Researcher: The surface this antibody Fv covers on a ferredoxin from Bacteria candidate phyla is a patch of loops and helices, rich in small and nonpolar side chains.

The target sequence is: MDTEKIKIGKLMIDRNLCIGAASCIAVAPSTFELDPDNKAVLRRKAMPPTSDATARADLEDQGVDDEMLLLAAKSCPTQAIIVYDEEGKQIYP

The starting antibody is: VH: EVQLVESGGGLVQPGGSLRLSCAASGFTSNTYLMHWVRQAPGKGLEWVAYIVVPRDITSYADSVKGRFTISADTSKNTAYLQMNSLRAEDTAVYYCARQESKTGLEYWGQGTLVTVSS VL: DIQMTQSPSSLSASVGDRVTITCRASQSIYIFLAWYQQKPGKAPKLLIYSADKLESGVPSRFSGSRSGTDFTLTISSLQPEDFATYYCQQTNYLLQPSTFGQGTKVEIK

Predicted starting complex, target first:
């Protein structure tokens, strides 16, 4: 099993797949929240939350590292959280 | 009007197999989880399994892992529970339950009885 | 495995009473808890999801709360139609298998 340091370039939430999986909030509460429709959205620095693709630098993280963000994505039962590396390659799911 | 209807329950001997179906109608969402939850006569609820539709991701309770398989056929709006190596303790009413937009089980069928007895 | 310990196993109450049912998780499950009502011969019905969110069509006399690993379902003024069995459910926290509490039967006094 390879052990690699993960570097995230951006996150996106596929709102069509999201079913109110609040597990990402439990893992990374600074970065994820539930919207009024009980769907997970990305918290952003000085901008409204969104499900749209968001650069890593724009995410609220308050000390949450990339391994924790990847774990939050892996907690979603519908795989609605899409993770890209710094080159824009999808690395999860 | 939305509806979930279970079928396929019945009497089966220990070690036998049975396949349950959960037919859905009236739903408009294309992405959901389908769960099976069972209840032995006079007892509480026990979660059995879920499947993520359409991603085909599954999860099972330890008590059924390796013996039960959940699946779905989206063209028929139907989920299935294949039960192999059945035991007396599998005797229960089996409910299918659908999860769409909330963390709980929003819609339930009426259940189908499975009896495992010699 | 995450165990859900529900109490009491049964209670007797009168119409108009405030009823409180508790579930304790064996470890943190954050807000991943739902409450269900089940009447004899019927499927369960969702009352509360995400610990304190009221399901559509459920009367406002039902409420849920969380304090750490302790979860409470409250019926502020019991009605005749509320005599039923109530279950809590840990809703697949961190994709672990889900578990139900043992149930609480609410009976007429």

How should I read the outcomes?

Modeller: The structures and every shift in binding come from computation, with nothing measured. HC and LC mark the antibody's heavy and light chains, each numbered sequentially rather than by an antibody scheme. Each design is compared with the baseline, the best design so far.

Researcher: What does HC T103W do in CDR-H3?

Modeller: HC Thr103 only grazes target Gly20 and Ala22. The change is predicted to impair binding, so threonine stays. No reliable pose emerges, which leaves the new contacts unknown, but an indole ring may be too bulky this close to the target loop.

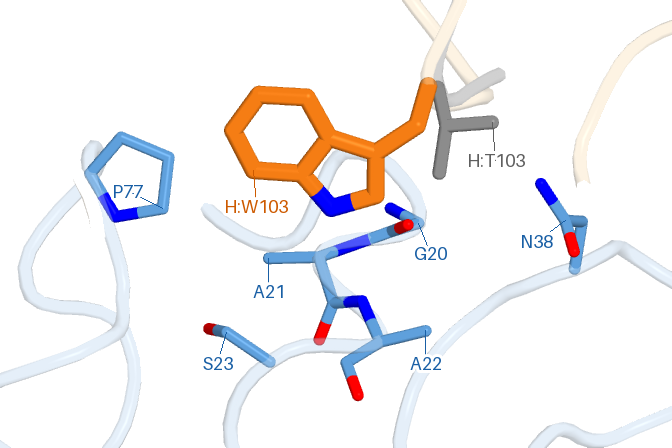
HC T103W is overlaid on the earlier pose, with the old side chain gray, the new one orange and target residues, including Gly20, Ala21 and Ala22, blue. Each close-up shows one of several predicted models, with close polar atoms joined by dashes; the text follows the consensus of the predictions, so the two can differ.

Researcher: And HC V52H, in CDR-H2?

Modeller: HC Val52 rests against target Thr78. Histidine is predicted to be deleterious and is dropped. The complex cannot be placed with confidence, though a larger, more polar ring plausibly fits poorly where a compact aliphatic group sat.

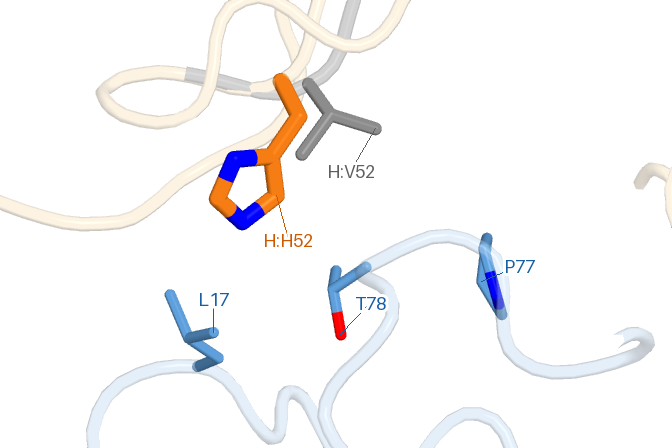
HC V52H is shown with target Leu17, Pro77 and Thr78.

Researcher: What about HC T103S?

Modeller: This removes a methyl group from the threonine that brushes target Gly20 and Ala22. It is predicted to impair binding, and the baseline stands. There is no dependable pose to inspect. Since serine and tryptophan both lose, size alone seems not to explain this position.

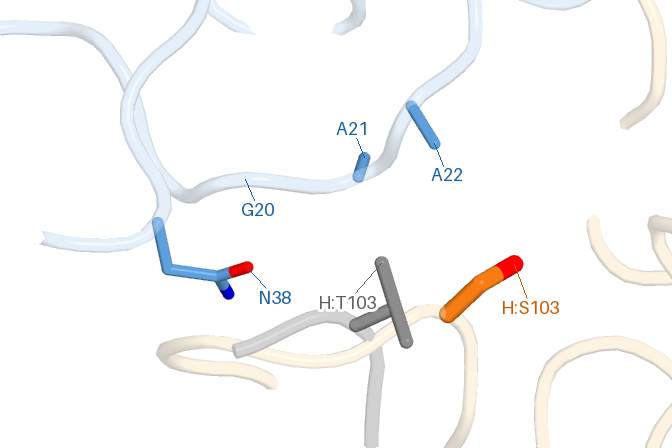
HC T103S is shown with target Gly20, Ala21, Ala22 and Asn38.

Researcher: How does LC S50D fare in CDR-L2?

Modeller: LC Ser50 has no consistent contact with the target. The change is predicted to be deleterious, so serine remains. The new pose is uncertain and contacts offer no explanation, although the added negative charge could be unwelcome.

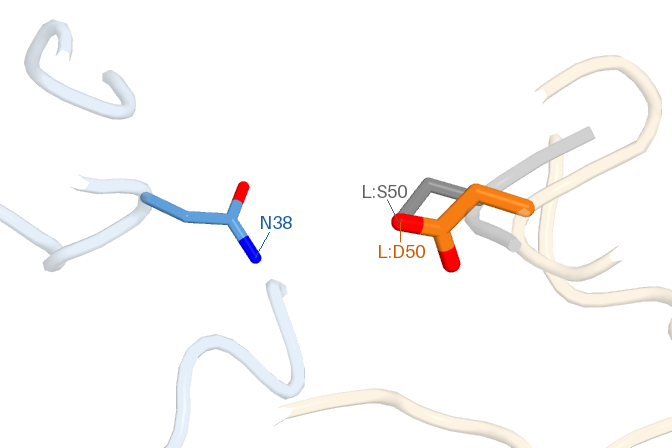
LC S50D is shown with target Asn38.

Researcher: What happens with LC I31M, in CDR-L1?

Modeller: LC Ile31 makes glancing contact with target Ala22. Methionine is predicted to impair binding and is not kept. Without a trustworthy pose, I can only suggest that the branched isoleucine supports the loop better than a flexible chain does.

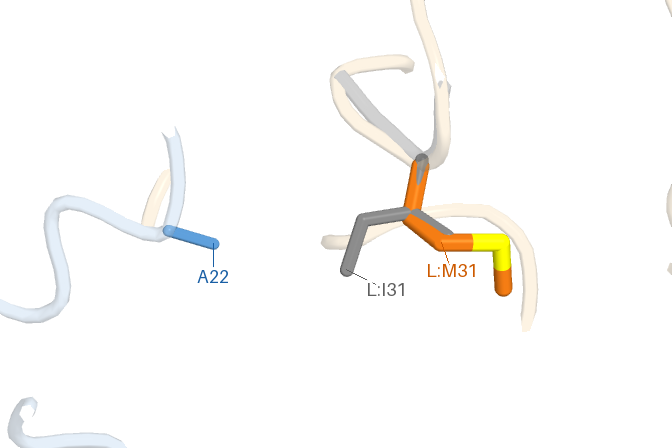
LC I31M is overlaid on the earlier pose beside target Ala22.

Researcher: And next door, LC F32I?

Modeller: LC Phe32 lies against target Ala22 and Ser23. This change is predicted to be beneficial, and the design becomes the baseline. Isoleucine keeps both contacts, while the interface adjusts elsewhere. HC Pro54 now meets target Leu17, HC Arg55 hydrogen-bonds to the backbone of target Gln79, and LC Tyr93 takes over from LC Leu95 against target Pro77. The smaller side chain may let both chains settle more snugly onto the target.

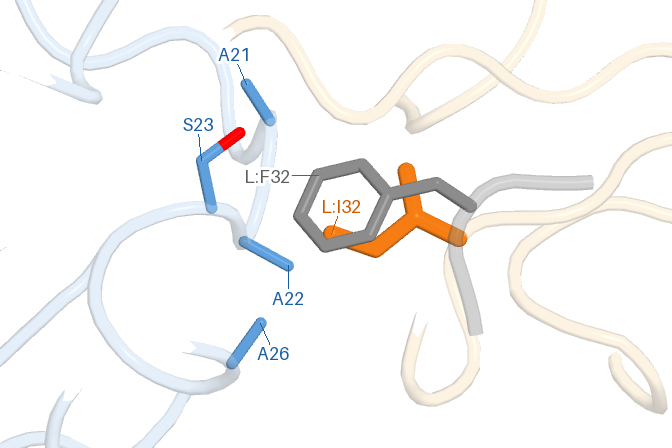
LC F32I is shown with target Ala21, Ala22, Ser23 and Ala26.

Researcher: With that carried forward, what does LC L94R do?

Modeller: LC Leu94, in CDR-L3, sits on target Leu71 and Ser75, both helical. Arginine is predicted to be strongly deleterious, so leucine stays. No convincing pose results. A likely cost is putting a charge where two leucines made a hydrophobic contact.

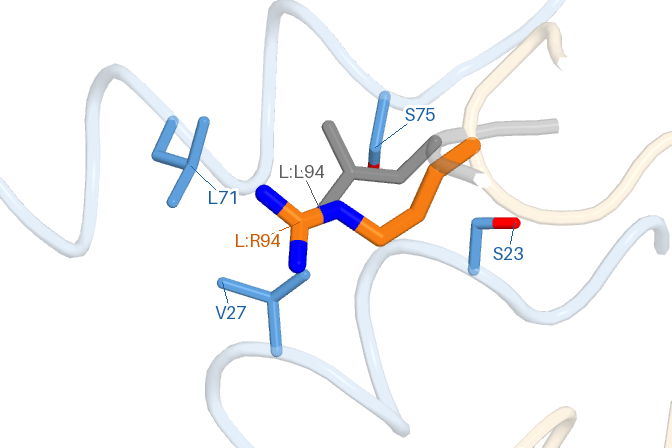
LC L94R is shown with target Ser23, Val27, Leu71 and Ser75.

Researcher: What about LC N92R, in the same loop?

Modeller: LC Asn92 lightly touches target Ser23 and Ala26. The change is predicted to impair binding severely and is discarded. Its contacts cannot be read reliably, but these small, uncharged target residues offer no salt bridge and perhaps little room for arginine.

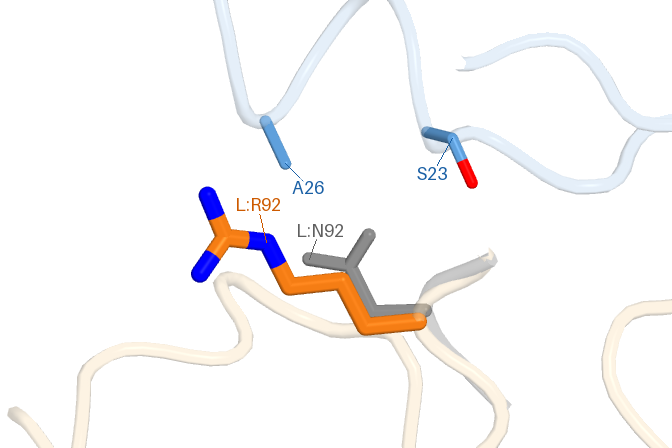
LC N92R is shown with target Ser23 and Ala26.

Researcher: How does HC T31N do in CDR-H1?

Modeller: In this baseline, HC Thr31 hydrogen-bonds to the backbone of target Asn16 and nestles against target Leu17 and Thr78. Asparagine is predicted to be highly deleterious, and threonine is retained. The pose is unresolved. Asparagine can also form hydrogen bonds, but its different reach and lack of a methyl group may prevent it from bonding and packing at once.

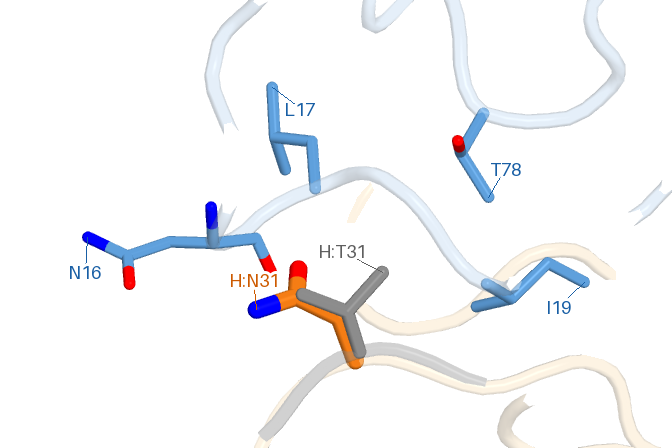
HC T31N is overlaid on the earlier pose with target Asn16, Leu17, Ile19 and Thr78.

Researcher: And HC V52I?

Modeller: HC Val52 now contacts both Pro77 and Thr78 of the target. Isoleucine is predicted to impair binding greatly, leaving the baseline as it is. No reliable arrangement is available. Histidine and isoleucine differ in polarity but both exceed valine in size, which suggests a tight space.

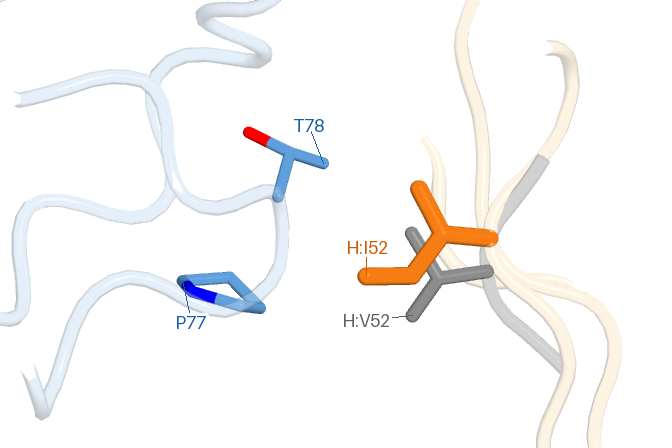
HC V52I is shown with target Pro77 and Thr78.

Researcher: What does HC P54Y do?

Modeller: HC Pro54, in CDR-H2, leans on target Leu17. The change is predicted to be strongly deleterious, so proline stays. Where the tyrosine would sit is unclear. Proline restricts the backbone, and a large aromatic replacement could both loosen the loop and crowd the target.

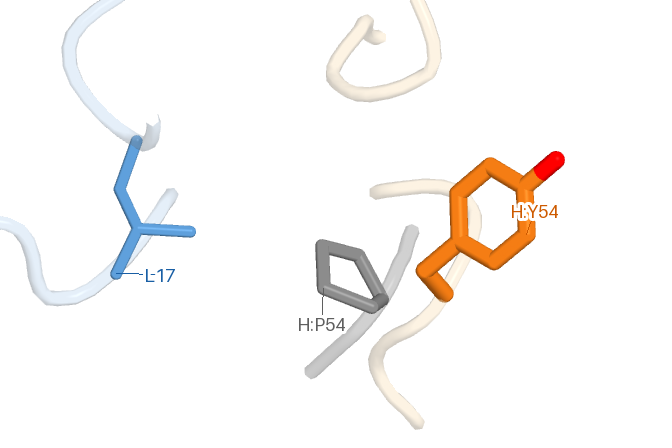
HC P54Y is shown with target Leu17.

Researcher: What about HC T103G?

Modeller: At this stage HC Thr103 rests on target Ala21. Glycine is predicted to improve binding and joins LC F32I in the baseline. HC Gly103 forms a backbone-to-backbone hydrogen bond with target Gly20, and HC Ser101 forms one with target Ile19. LC Tyr30 also gains target Val27, while HC Pro54 loses target Leu17.

Glycine may allow a close approach or a backbone conformation that even serine hinders. The serine and tryptophan designs have an earlier baseline, however, so the comparison is imperfect.

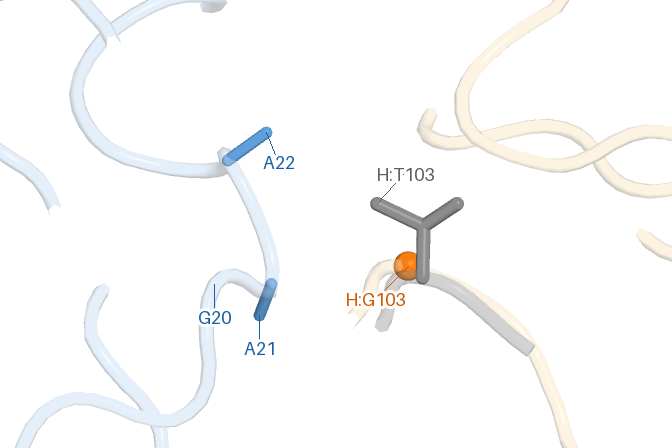
HC T103G is shown with target Gly20, Ala21 and Ala22.

Researcher: And HC L105I, further along CDR-H3?

Modeller: HC Leu105 makes no lasting contact with the target. The change is predicted to be beneficial and is carried forward. Isoleucine has no steady target contact either. HC Pro54 regains target Leu17, and the backbone bond between HC Ser101 and target Ile19 disappears. These contacts do not clearly explain the gain, which may be an indirect effect on loop shape.

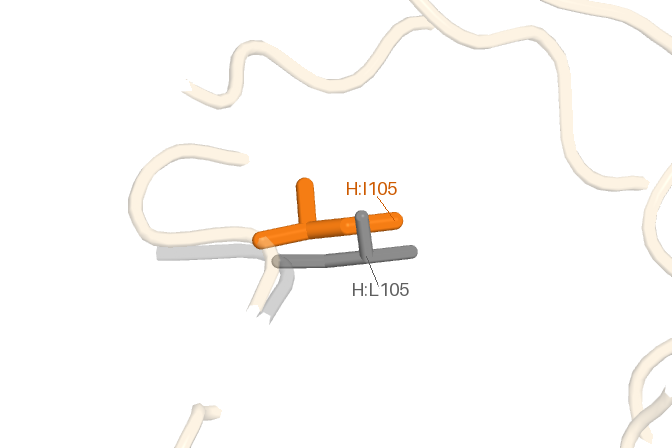
HC L105I is shown with no target residue near enough to draw.

Researcher: How does HC T31I fare?

Modeller: HC Thr31 still bonds to the backbone of target Asn16, and it touches target Leu17, Ile19 and Thr78. Isoleucine is predicted to impair binding sharply and is not adopted. It keeps target Leu17 and Thr78 but loses Ile19 and the hydrogen bond. Packing also goes between HC Val52 and target Pro77, HC Pro54 and target Leu17, and HC Arg55 and target Thr78. Together with the asparagine result, this suggests the site needs both threonine's hydroxyl and its compact, branched shape.

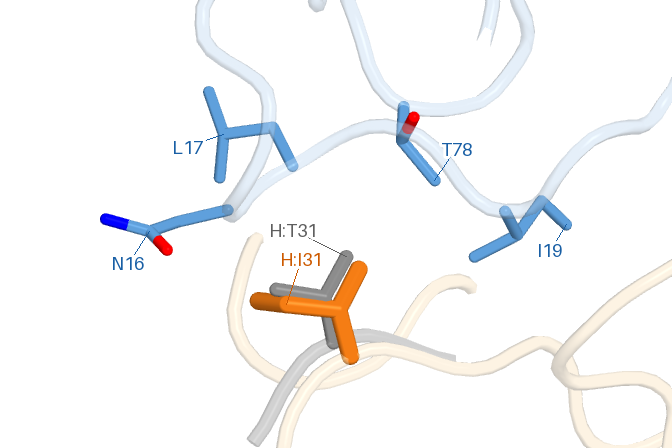
HC T31I is shown with target Asn16, Leu17, Ile19 and Thr78.

Researcher: What happens with LC Y93D, in CDR-L3?

Modeller: LC Tyr93 covers target Ala21 and Pro77. Aspartate is predicted to be highly deleterious, so tyrosine remains. The new side chain only skims target Ser75 and Pro77. LC Ile32 gains target Ala26 and LC Asn92 gains target Ser23, but packing is lost between HC Val52 and target Pro77, HC Arg55 and target Thr78, and LC Tyr30 and target Ala26. A short, charged group probably cannot replace a broad ring on this nonpolar surface.

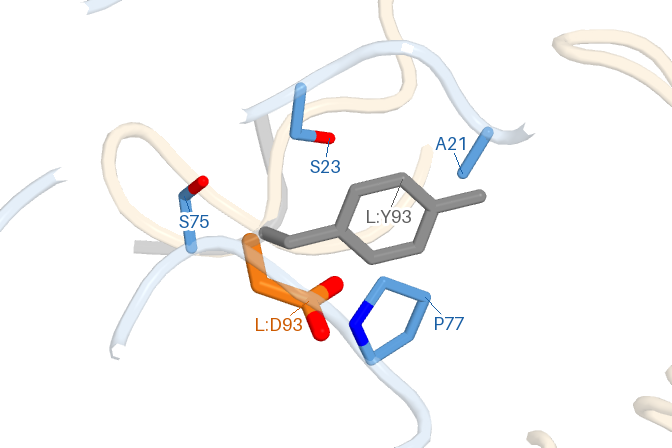
LC Y93D is shown with target Ala21, Ser23, Ser75 and Pro77.

Researcher: Which design is best overall?

Modeller: The one combining LC F32I, HC T103G and HC L105I. It is predicted to bind far better than the starting antibody, with moderate confidence in the modelled interface.

Its sequence is: VH: EVQLVESGGGLVQPGGSLRLSCAASGFTSNTYLMHWVRQAPGKGLEWVAYIVVPRDITSYADSVKGRFTISADTSKNTAYLQMNSLRAEDTAVYYCARQESKGGIEYWGQGTLVTVSS VL: DIQMTQSPSSLSASVGDRVTITCRASQSIYIILAWYQQKPGKAPKLLIYSADKLESGVPSRFSGSRSGTDFTLTISSLQPEDFATYYCQQTNYLLQPSTFGQGTKVEIK

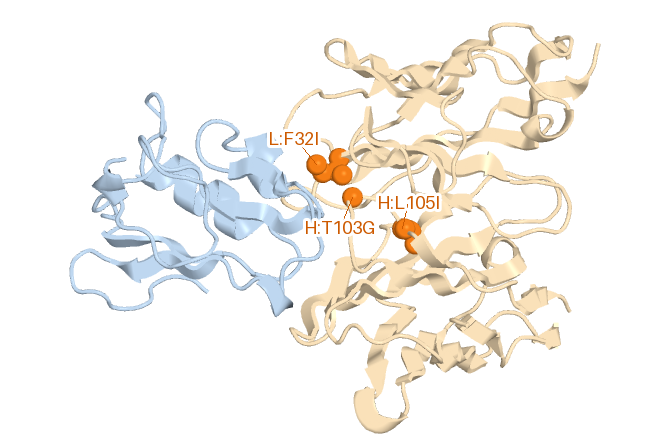
The whole final complex is shown with the target pale blue, the binder pale orange and the side chains that differ from the start as orange spheres.

Researcher: So what does this target want from a binder?

Modeller: The predictions favor hydrogen bonds to its loop backbone, surrounded by closely fitted packing. HC Thr31 bonds to target Asn16, HC Arg55 to target Thr78 and Gln79, and the backbones of HC Lys102 and HC Gly103 to target Ile19 and Gly20, respectively. Among the residues compared, threonine suits HC position 31 and glycine suits HC position 103.

For packing, they favor compact nonpolar side chains: HC Val52 on target Pro77 and Thr78, HC Pro54 on target Leu17, and LC Ile32 on target Ala22 and Ser23. Larger hydrophobic groups cover other parts, with LC Tyr93 on target Ala21 and Pro77, and LC Tyr30 and LC Leu94 on the helical surface around target Leu71. Away from direct contact, isoleucine is preferred to leucine at HC position 105.

The predictions argue against extra bulk at HC positions 52, 54 and 103, against giving up either the bonding or the packing of HC Thr31, and against charged replacements at LC positions 50, 92, 93 and 94.